# Substitutions in a nanobody against creatininase

Target, creatininase: MDIASATWTDVGELEADLAVVPVGSTEQHGPHAPLGADVLTAEAVADAGLERTDRDVLRAPAIPIGVAEEHRQFPGTMWVSPDTFRSYVSEAVQSLAHHGVERVVLVNGHGGNVDALREVGARLTRDGDAYTVPFTWFNAVGEHSADMGHGGPLETALLRHVEPELVREDRIEEARDGAADGWGEWTSYVNLAYDSAQFSENGVVGDPAEGDAERGEKLLELAAESLVRLLDAVAERDVSVADSR

Starting nanobody, numbered sequentially rather than by an antibody scheme: DVQLVESGGGLVQPGGSLRLSCAASGRIDDDIAAGWFRQAPGKAREFVVAIYLGTTYGDAVSLEGRFTISRDNAKNTVYLQINSLRPEDTAVYYCASGGGLYYGYVGAKGAYPYWGQGTLVTVSS

This is the structural model for those sequences.
């Protein structure tokens, strides 16, 4: 059930104890892809998983601004501090827990959020608010995960499948030509770059031309199947709250 | 800068085993991610397995638990044990290190700054 389009009485009648929260960012994804790519892809994966499960699951509104200061040189990028992001996600989950949600899966589309979401999930669970785990979709697509970049083949492929009108096809060659092959600038295992502009001319990592809509459909299927397996495991887990905190 | 050298590839029969080695020119400790990738002829380079902070990462279901990573920090060496070899395992195997969870996944090839030249494994059918 999509909370944002439901009434409070619809939510109350469902009595679901499991929720999914899509989590993204608003940040550059090259000249060819929308700033909202992480939100759009996280929502698509969450919704595809919810279509495949027969469990009653609440779908929360997406969190659209994440940990993205590393993209600050590129116009339209919006970010919060890691502390603010952790607090915001925690309070959103705590409000769900107040109404009886015992289990939450944070469906993440942004690599910069990963560390913060891991910390938030552990804190919420240990404090007994709700059993909370992060799920980063591009880690859960089998052999395709090796191609993860930024505005690269995976994100471009998925967007071509779910939001084809938002991909600037006339800019794919430009995106490829200015892309980096990998992240960072490295010496002796130390990354000398803090910002994507220091190693990528246009902010892209990987080759967006290697991601067509057919690949995007396969990615969505794989991610959604992985999410359903996680939802089943989370739903079946004994999440009894410990007495001590 | 950092150099990685793979060894131990070769020709094997189906059902056989190989142990690949990756020697690093610098220290590789538990806080430095190390991984193995492979590339079959005409295919994209794919993630096999990695180790970071004592945790092993890999798709055990698709690889059926046949691939095991280990490390010997005293020798600055990372190993890949490959068991029950199949013709489909024929590929160039690459060692990668550094970066790690920089962008949330040790399996992303773009997260690794350092790569070896590769060692060929051929499984004859």
């Amino acid at each position: 059930m999509d909370i944002a389009s439901a009434t409070w009485t619809d939510v109350g009648e469902l009595e679901a104890d499991l929720a999914v929260v899509p989590v993204g960012s608003t940040e550059q994804h090259g000249p060819h892809a929308p700033l909202g790519a992480d939100v759009l892809t996280a929502e698509a994966v969450a919704d595809a998983g919810l279509e495949r499960t027969d469990r009653d699951v609440l779908r929360a509104p997406a969190i659209p601004i994440g940990v993205a200061e590393e993209h600050r040189q590129f116009p339209g990028t919006m970010w919060v501090s890691p502390d603010t992001f952790r607090s915001y996600v925690s309070e959103a989950v705590q409000s769900l827990a107040h109404h009886g949600v015992e289990r939450v899966v944070l469906v993440n589309g942004h690599g910069g959020n990963v560390d913060a979401l891991r910390e938030v999930g552990a804190r919420l669970t240990r404090d007994g608010d709700a059993y909370t785990v992060p799920f980063t979709w591009f880690n859960a697509v089998g052999e395709h995960s090796a191609d993860m970049g930024h505005g690269g083949p995976l994100e471009t492929a998925l967007l071509r499948h779910v939001e084809p009108e938002l991909v600037r096809e006339d800019r794919i060659e430009e995106a490829r030509d200015g892309a980096a092959d990998g992240w960072g600038e490295w010496t002796s295992y130390v990354n000398l770059a803090y910002d994507s502009a220091q190693f990528s001319e246009n902010g892209v990592v990987g080759d967006p031309a290697e991601g067509d809509a057919e690949r995007g459909e396969k990615l969505l299927e794989l991610a959604a199947e992985s999410l359903v397996r996680l939802l089943d495991a989370v739903a079946e887990r004994d999440v009894s709250v410990a007495d001590s905190r | 800068d950092v150099q990685l050298v793979e060894s131990g590839g070769g020709l094997v029969q189906p059902g056989g085993s190989l142990r690949l080695s990756c020697a690093a020119s610098g220290r590789i400790d538990d806080d430095i991610a190390a991984g193995w990738f492979r590339q079959a002829p005409g295919k994209a380079r794919e993630f096999v397995v990695a180790i970071y902070l004592g945790t092993t990462y890999g798709d055990a279901v698709s690889l059926e638990g046949r691939f095991t990573i280990s490390r010997d920090n005293a020798k600055n060496t990372v190993y890949l044990q490959i068991n029950s070899l199949r013709p489909e395992d024929t590929a160039v195997y690459y060692c990668a290190s550094g970066g790690g969870l920089y962008y949330g996944y040790v399996g992303a090839k773009g997260a690794y700054p350092y790569w070896g030249q590769g060692t060929l494994v051929t499984v004859s059918s």

All structures and binding outcomes here came from computation, and none was checked by experiment.

## Y103W + G110T + P113E

This triple CDR3 mutant ranked far lower than the starting design, our initial reference. In that design, the binder's Tyr103 lay against target Trp183, Gly110 formed a backbone hydrogen bond with the same tryptophan, and Pro113 rested on target Trp186. The mutant could not be placed reliably, and with three substitutions at once, the loss could not be assigned to any one.

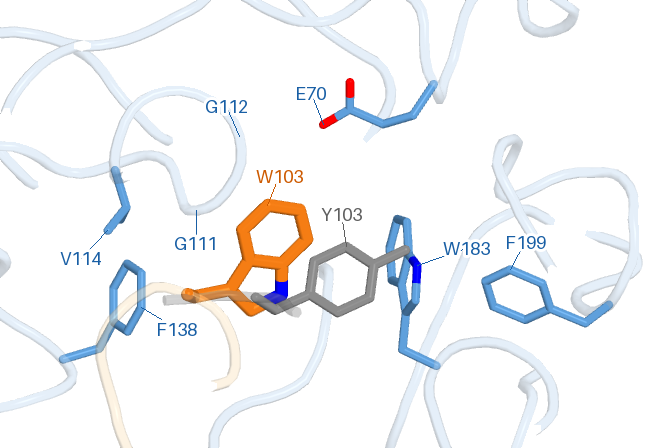
Y103W near target Glu70, Phe138 and Trp183, with the old side chain gray, the new one orange and target residues blue. Throughout, dashed lines are the polar contacts of just the one model drawn; the text goes by what most predictions agree on, which may be fewer bonds.

## D59N

D59N, in CDR2, left the ranking essentially unchanged. The binder's Asp59 only grazed target Gly142, whereas asparagine packed against it and hydrogen-bonded to its backbone. The neutral amide found a partner, but this apparently mattered little, and the aspartate stayed.

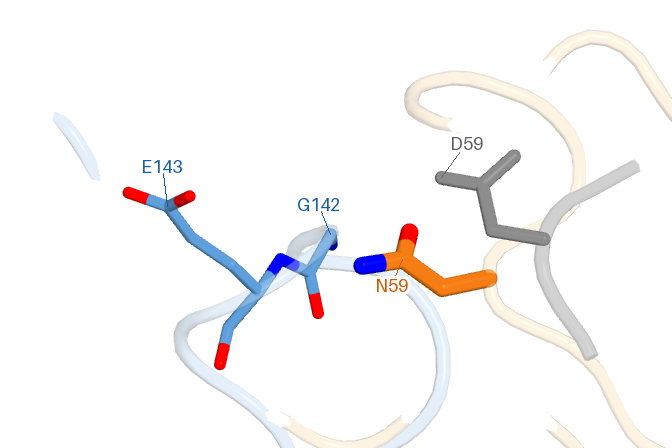
D59N beside target Gly142 and Glu143.

## P113E

On its own, P113E ranked far lower than the reference. No dependable binding mode remained. Proline had offered target Trp186 a nonpolar ring while restraining the CDR3 backbone, and a flexible, charged glutamate probably did neither job. This substitution could have sufficed to sink the earlier triple mutant, though that did not clear its companions.

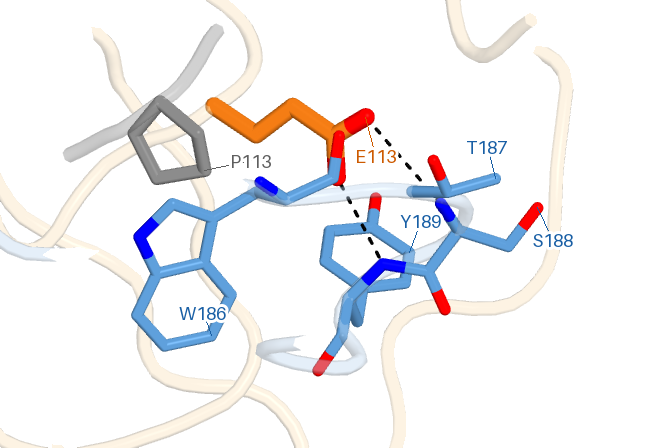
P113E with target Trp186, Thr187, Ser188 and Tyr189.

## G104D

Predicted affinity fell steeply with G104D. The backbone of the binder's Gly104 had hydrogen-bonded to target Asn139, and the mutant gave no trustworthy complex to inspect. My inference was that this stretch of CDR3 needed glycine's small size or its backbone freedom.

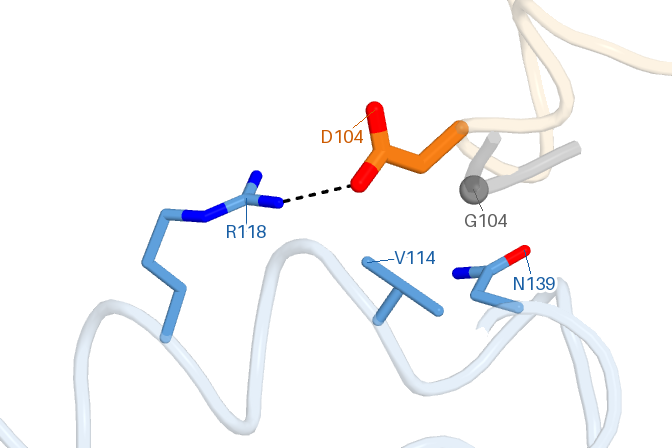
G104D near target Val114, Arg118 and Asn139.

## Y103W + G104P + V106L

Combining Y103W, G104P and V106L also put the binder far below the reference. Its position on the target became uncertain. The binder's Val106 had made no lasting contact, but Tyr103 and Gly104 had engaged target Trp183 and Asn139, respectively. Proline, with a constrained backbone and no amide hydrogen, was a plausible culprit, though it was never tested alone at 104.

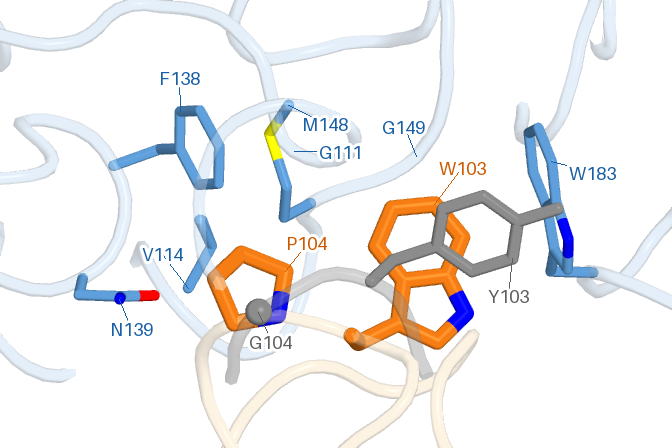
Y103W and G104P near target Phe138, Asn139 and Trp183.

## Y105M

The Y105M mutant ranked about level with the reference. The binder's Tyr105 had no consistent partner at this stage, while methionine settled against target Phe138, Met148 and Trp183, a sensible setting for a hydrophobic chain. Binder Tyr103 also gained a hydrogen bond to target Glu70 and packing on Gly111. The added contacts brought no clear benefit, and Tyr105 was retained.

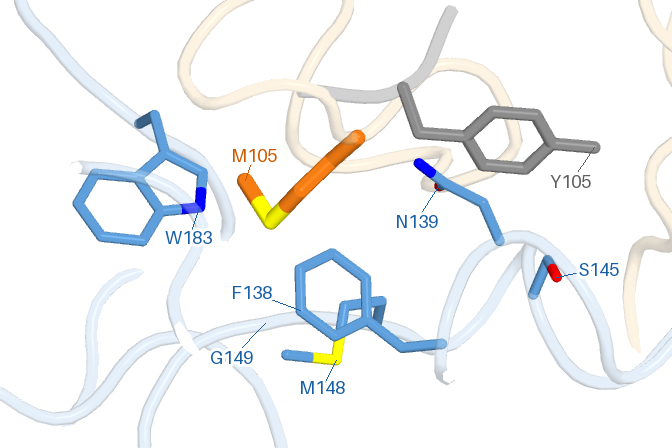
Y105M among target Phe138, Met148 and Trp183.

## K109E + G110D + P113L

With K109E, G110D and P113L together, predicted affinity was far lower. The binder's Lys109 had formed a salt bridge with target Asp147, as well as packing and a backbone hydrogen bond with Ala146. The substitutions put two acids near that aspartate and replaced the proline on target Trp186. Charge repulsion or an altered loop shape could have been responsible, but no credible complex emerged to distinguish them.

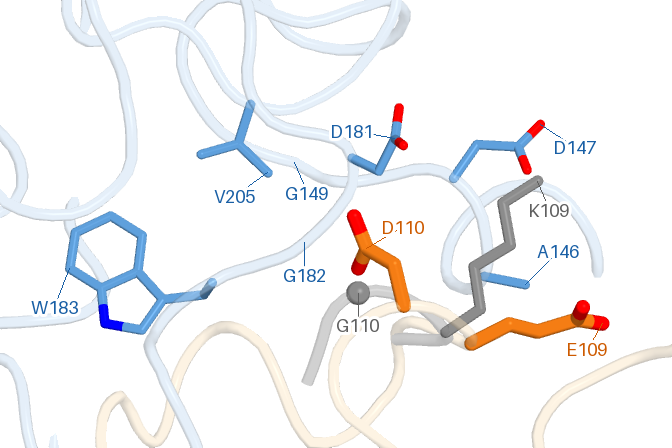
K109E and G110D near target Ala146, Asp147 and Trp183.

## G107P

G107P ranked higher and became the reference. The binder's Gly107 had merely brushed target Ser145 and Ala146, whereas proline packed against Asn139 and Ser145. Elsewhere in CDR3, Tyr105 gained a hydrogen bond to the backbone of target Gly111, and Tyr114 gained packing on target Trp186. The ring probably filled space that glycine had left empty.

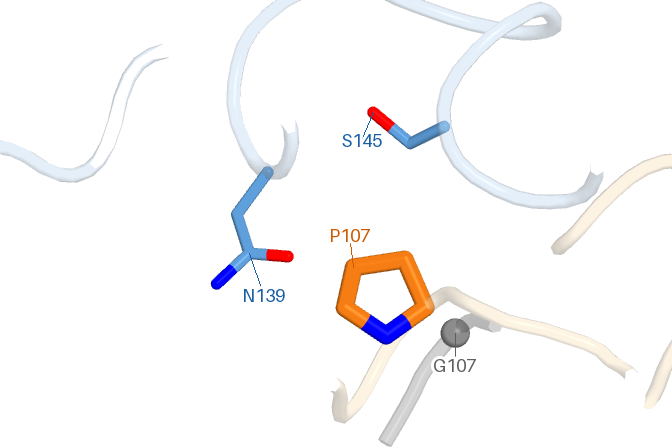
G107P against target Asn139 and Ser145.

## P107L

Exchanging the new proline for leucine, P107L, made little difference to predicted affinity. Leucine kept the contact with target Ser145 but not with Asn139. Its comparable standing suggested that nonpolar bulk at 107 mattered more than proline's rigidity. The reference kept Pro107.

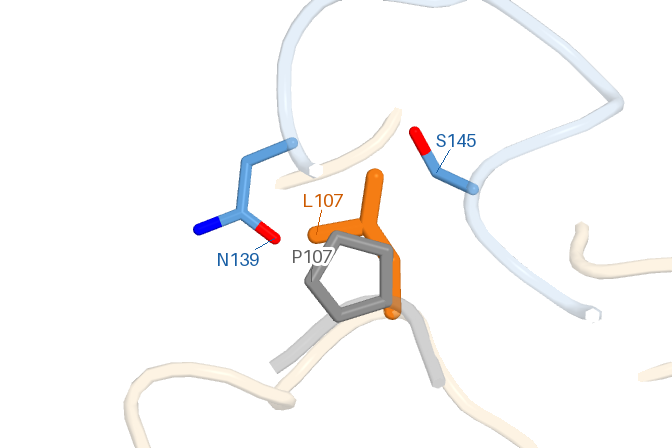
P107L beside target Asn139 and Ser145.

## S97H

Predicted affinity rose with S97H, which was carried forward. At the base of CDR3, serine and histidine both hydrogen-bonded to target Tyr189 and packed against it. The imidazole may have offered the tyrosine a broader surface while preserving the polar link. Binder Tyr103 also gained packing on target Asp115 and Arg118, so the benefit need not have been local.

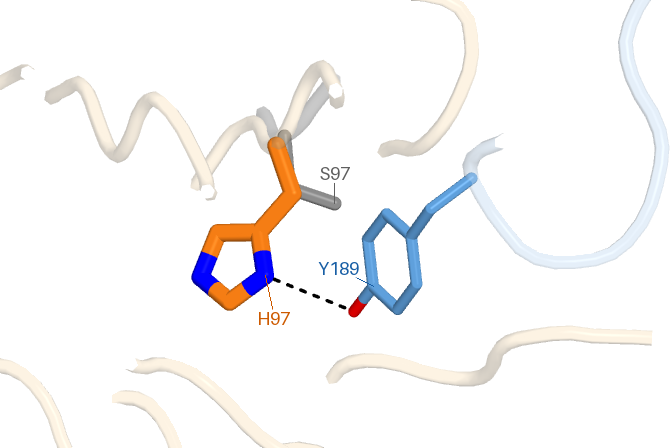
S97H next to target Tyr189.

## Y114F

The Y114F mutant ranked lower than the updated reference. Phenylalanine still packed on target Trp186 and Tyr189, but the hydrogen bonds from binder Tyr114 to the backbone of target Ser188 and Tyr189 were gone, suggesting that the hydroxyl helped anchor CDR3. Binder Gly104 also lost its bond to target Asn139, and Tyr103 shifted from target Asp115 and Arg118 toward Glu70 and Gly111.

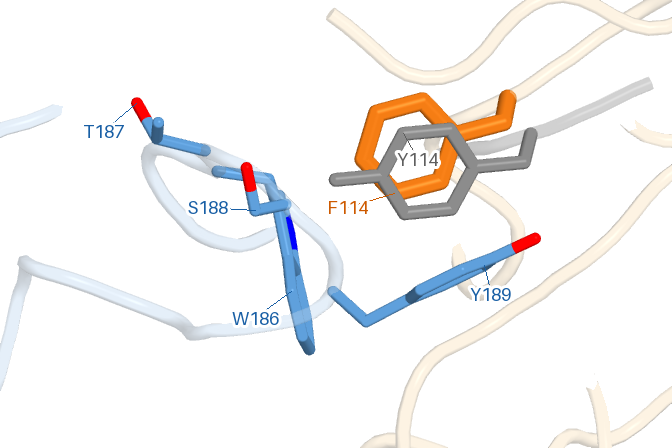
Y114F with target Trp186, Ser188 and Tyr189.

## Y105F

Y105F likewise lowered predicted affinity. By now the binder's Tyr105 sat among target Gly111, Phe138, Met148 and Trp183, hydrogen-bonded to the Gly111 backbone. Phenylalanine lost that bond and the Met148 contact, and binder Gly104 again released target Asn139. New bonds from binder Tyr102 and Tyr103 to target Glu70 did not compensate. Since methionine had been tolerated in an earlier background, the fit of the whole side chain may have mattered as much as the hydroxyl.

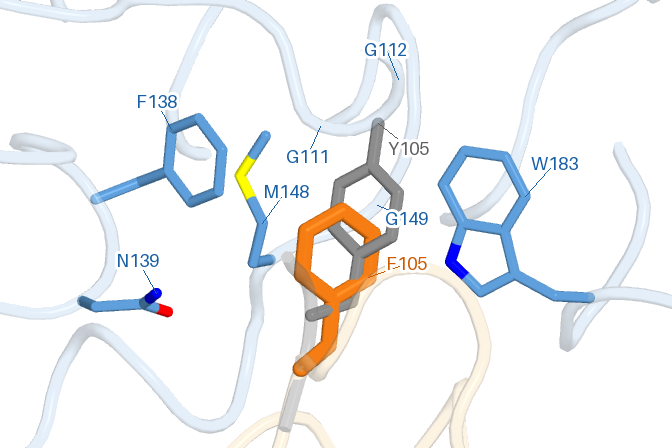
Y105F among target Gly111, Phe138, Met148 and Trp183.

## Y103T

Y103T came out lower in the ranking. The binder's Tyr103 had packed along target Val114, Asp115 and Arg118; threonine hydrogen-bonded to the latter two but packed only on Asp115. Binder Tyr102 left target Trp183 and picked up Glu70, Gly111 and Gly112, while Pro107 lost target Ser145. The short side chain seemed to buy its polar bonds at the expense of packing along the loop.

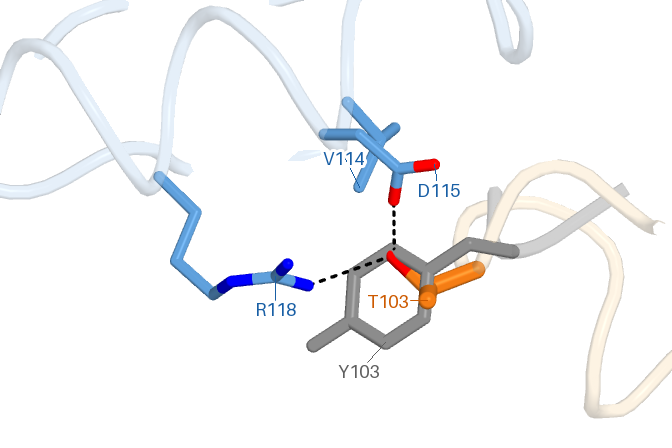
Y103T beside target Val114, Asp115 and Arg118.

## L101I

No appreciable change in rank followed L101I. In CDR3, Leu101 had touched target Trp186, while the β-branched isoleucine made no persistent contact. Binder Tyr102, Tyr103 and Tyr105 each shed an interaction too, so the contacts did not explain the neutral result. Leucine was kept.

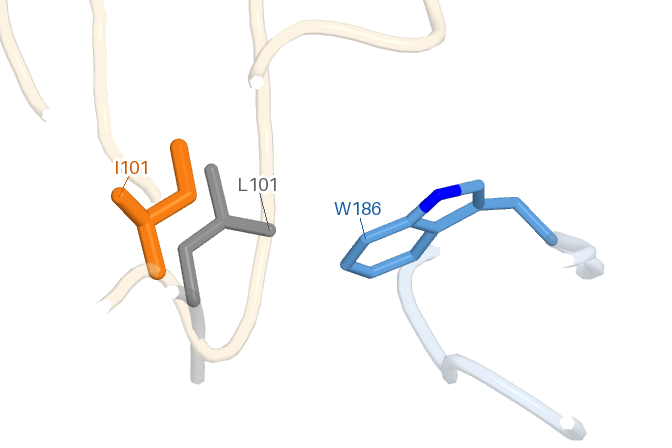
L101I near target Trp186.

## L53R + Y103R + P107L

The mutant carrying L53R, Y103R and P107L ranked higher and took over as the reference. Position 53, in CDR2, made no regular contact as either residue. Binder Arg103 gave up the tyrosine's packing on target Val114, Asp115 and Arg118 for packing and a salt bridge with Glu70. Binder Leu107 lay against target Asn139 and Ser145, and Tyr102 gained packing on target Trp186. The salt bridge was an appealing explanation, especially as P107L had been neutral earlier, but no mutant isolated Y103R.

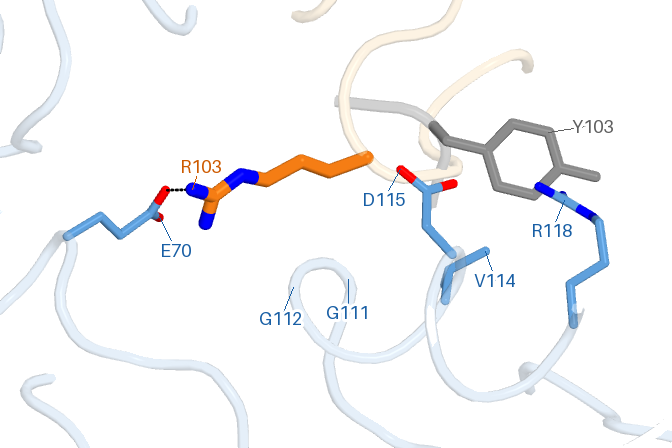
Y103R with target Glu70, Val114, Asp115 and Arg118.

## A111L

Predicted affinity was far lower for A111L. Both alanine and leucine at this CDR3 position packed on target Trp183, but the neighbors rearranged. Binder Arg103 lost packing on target Glu70, Gly104 its bond to Asn139, and Tyr105 its contact with Met148. New contacts with target Trp183 and Asp147 did not offset this. Leucine was probably too bulky and displaced the loop.

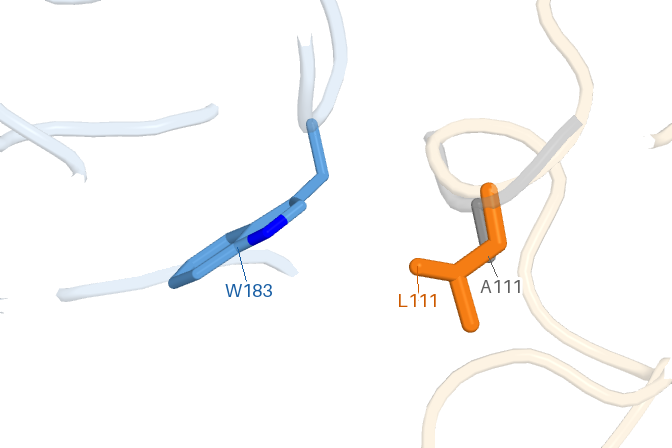
A111L against target Trp183.

## The best design

The best design carried L53R + S97H + Y103R + G107L. It ranked far higher than the start, with a confidently modelled interface.

Final sequence: DVQLVESGGGLVQPGGSLRLSCAASGRIDDDIAAGWFRQAPGKAREFVVAIYRGTTYGDAVSLEGRFTISRDNAKNTVYLQINSLRPEDTAVYYCAHGGGLYRGYVLAKGAYPYWGQGTLVTVSS

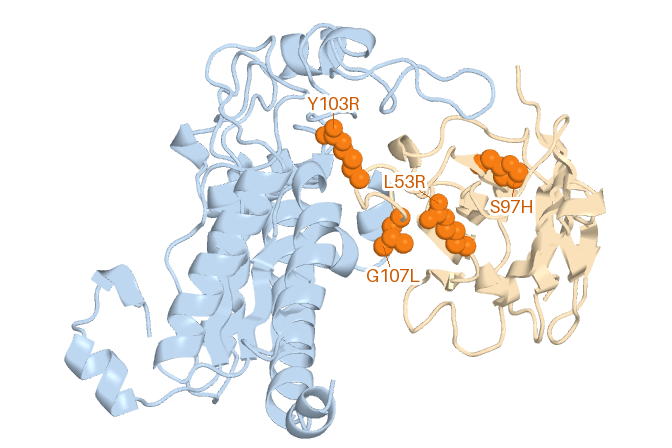
The final complex, with the target pale blue, the binder pale orange and side chains that differ from the start as orange spheres.

## What the predictions favored against creatininase

CDR3 carried most of the interface, wrapping target Trp183, Trp186 and Tyr189. On the binder, the predictions favored histidine at 97 against Tyr189, proline at 113 on Trp186, and tyrosine at 114 with its hydroxyl bonding to the target backbone. Tyrosine suited 105, beside target Phe138 and Met148, and either proline or leucine suited 107, against Ser145.

Positive side chains complemented the target's acids, with binder Lys109 meeting Asp147 and Arg103 meeting Glu70, although neither pairing was tested alone. Small residues were preferred at binder positions 104 and 111, and Gly110, changed only in combinations, retained its backbone bond to target Trp183.

The predictions argued against acids at 104 or 113, leucine at 111, threonine at 103, and phenylalanine at 105 or 114. Extra contacts alone were a poor guide, since several mutants gained them and ranked no higher.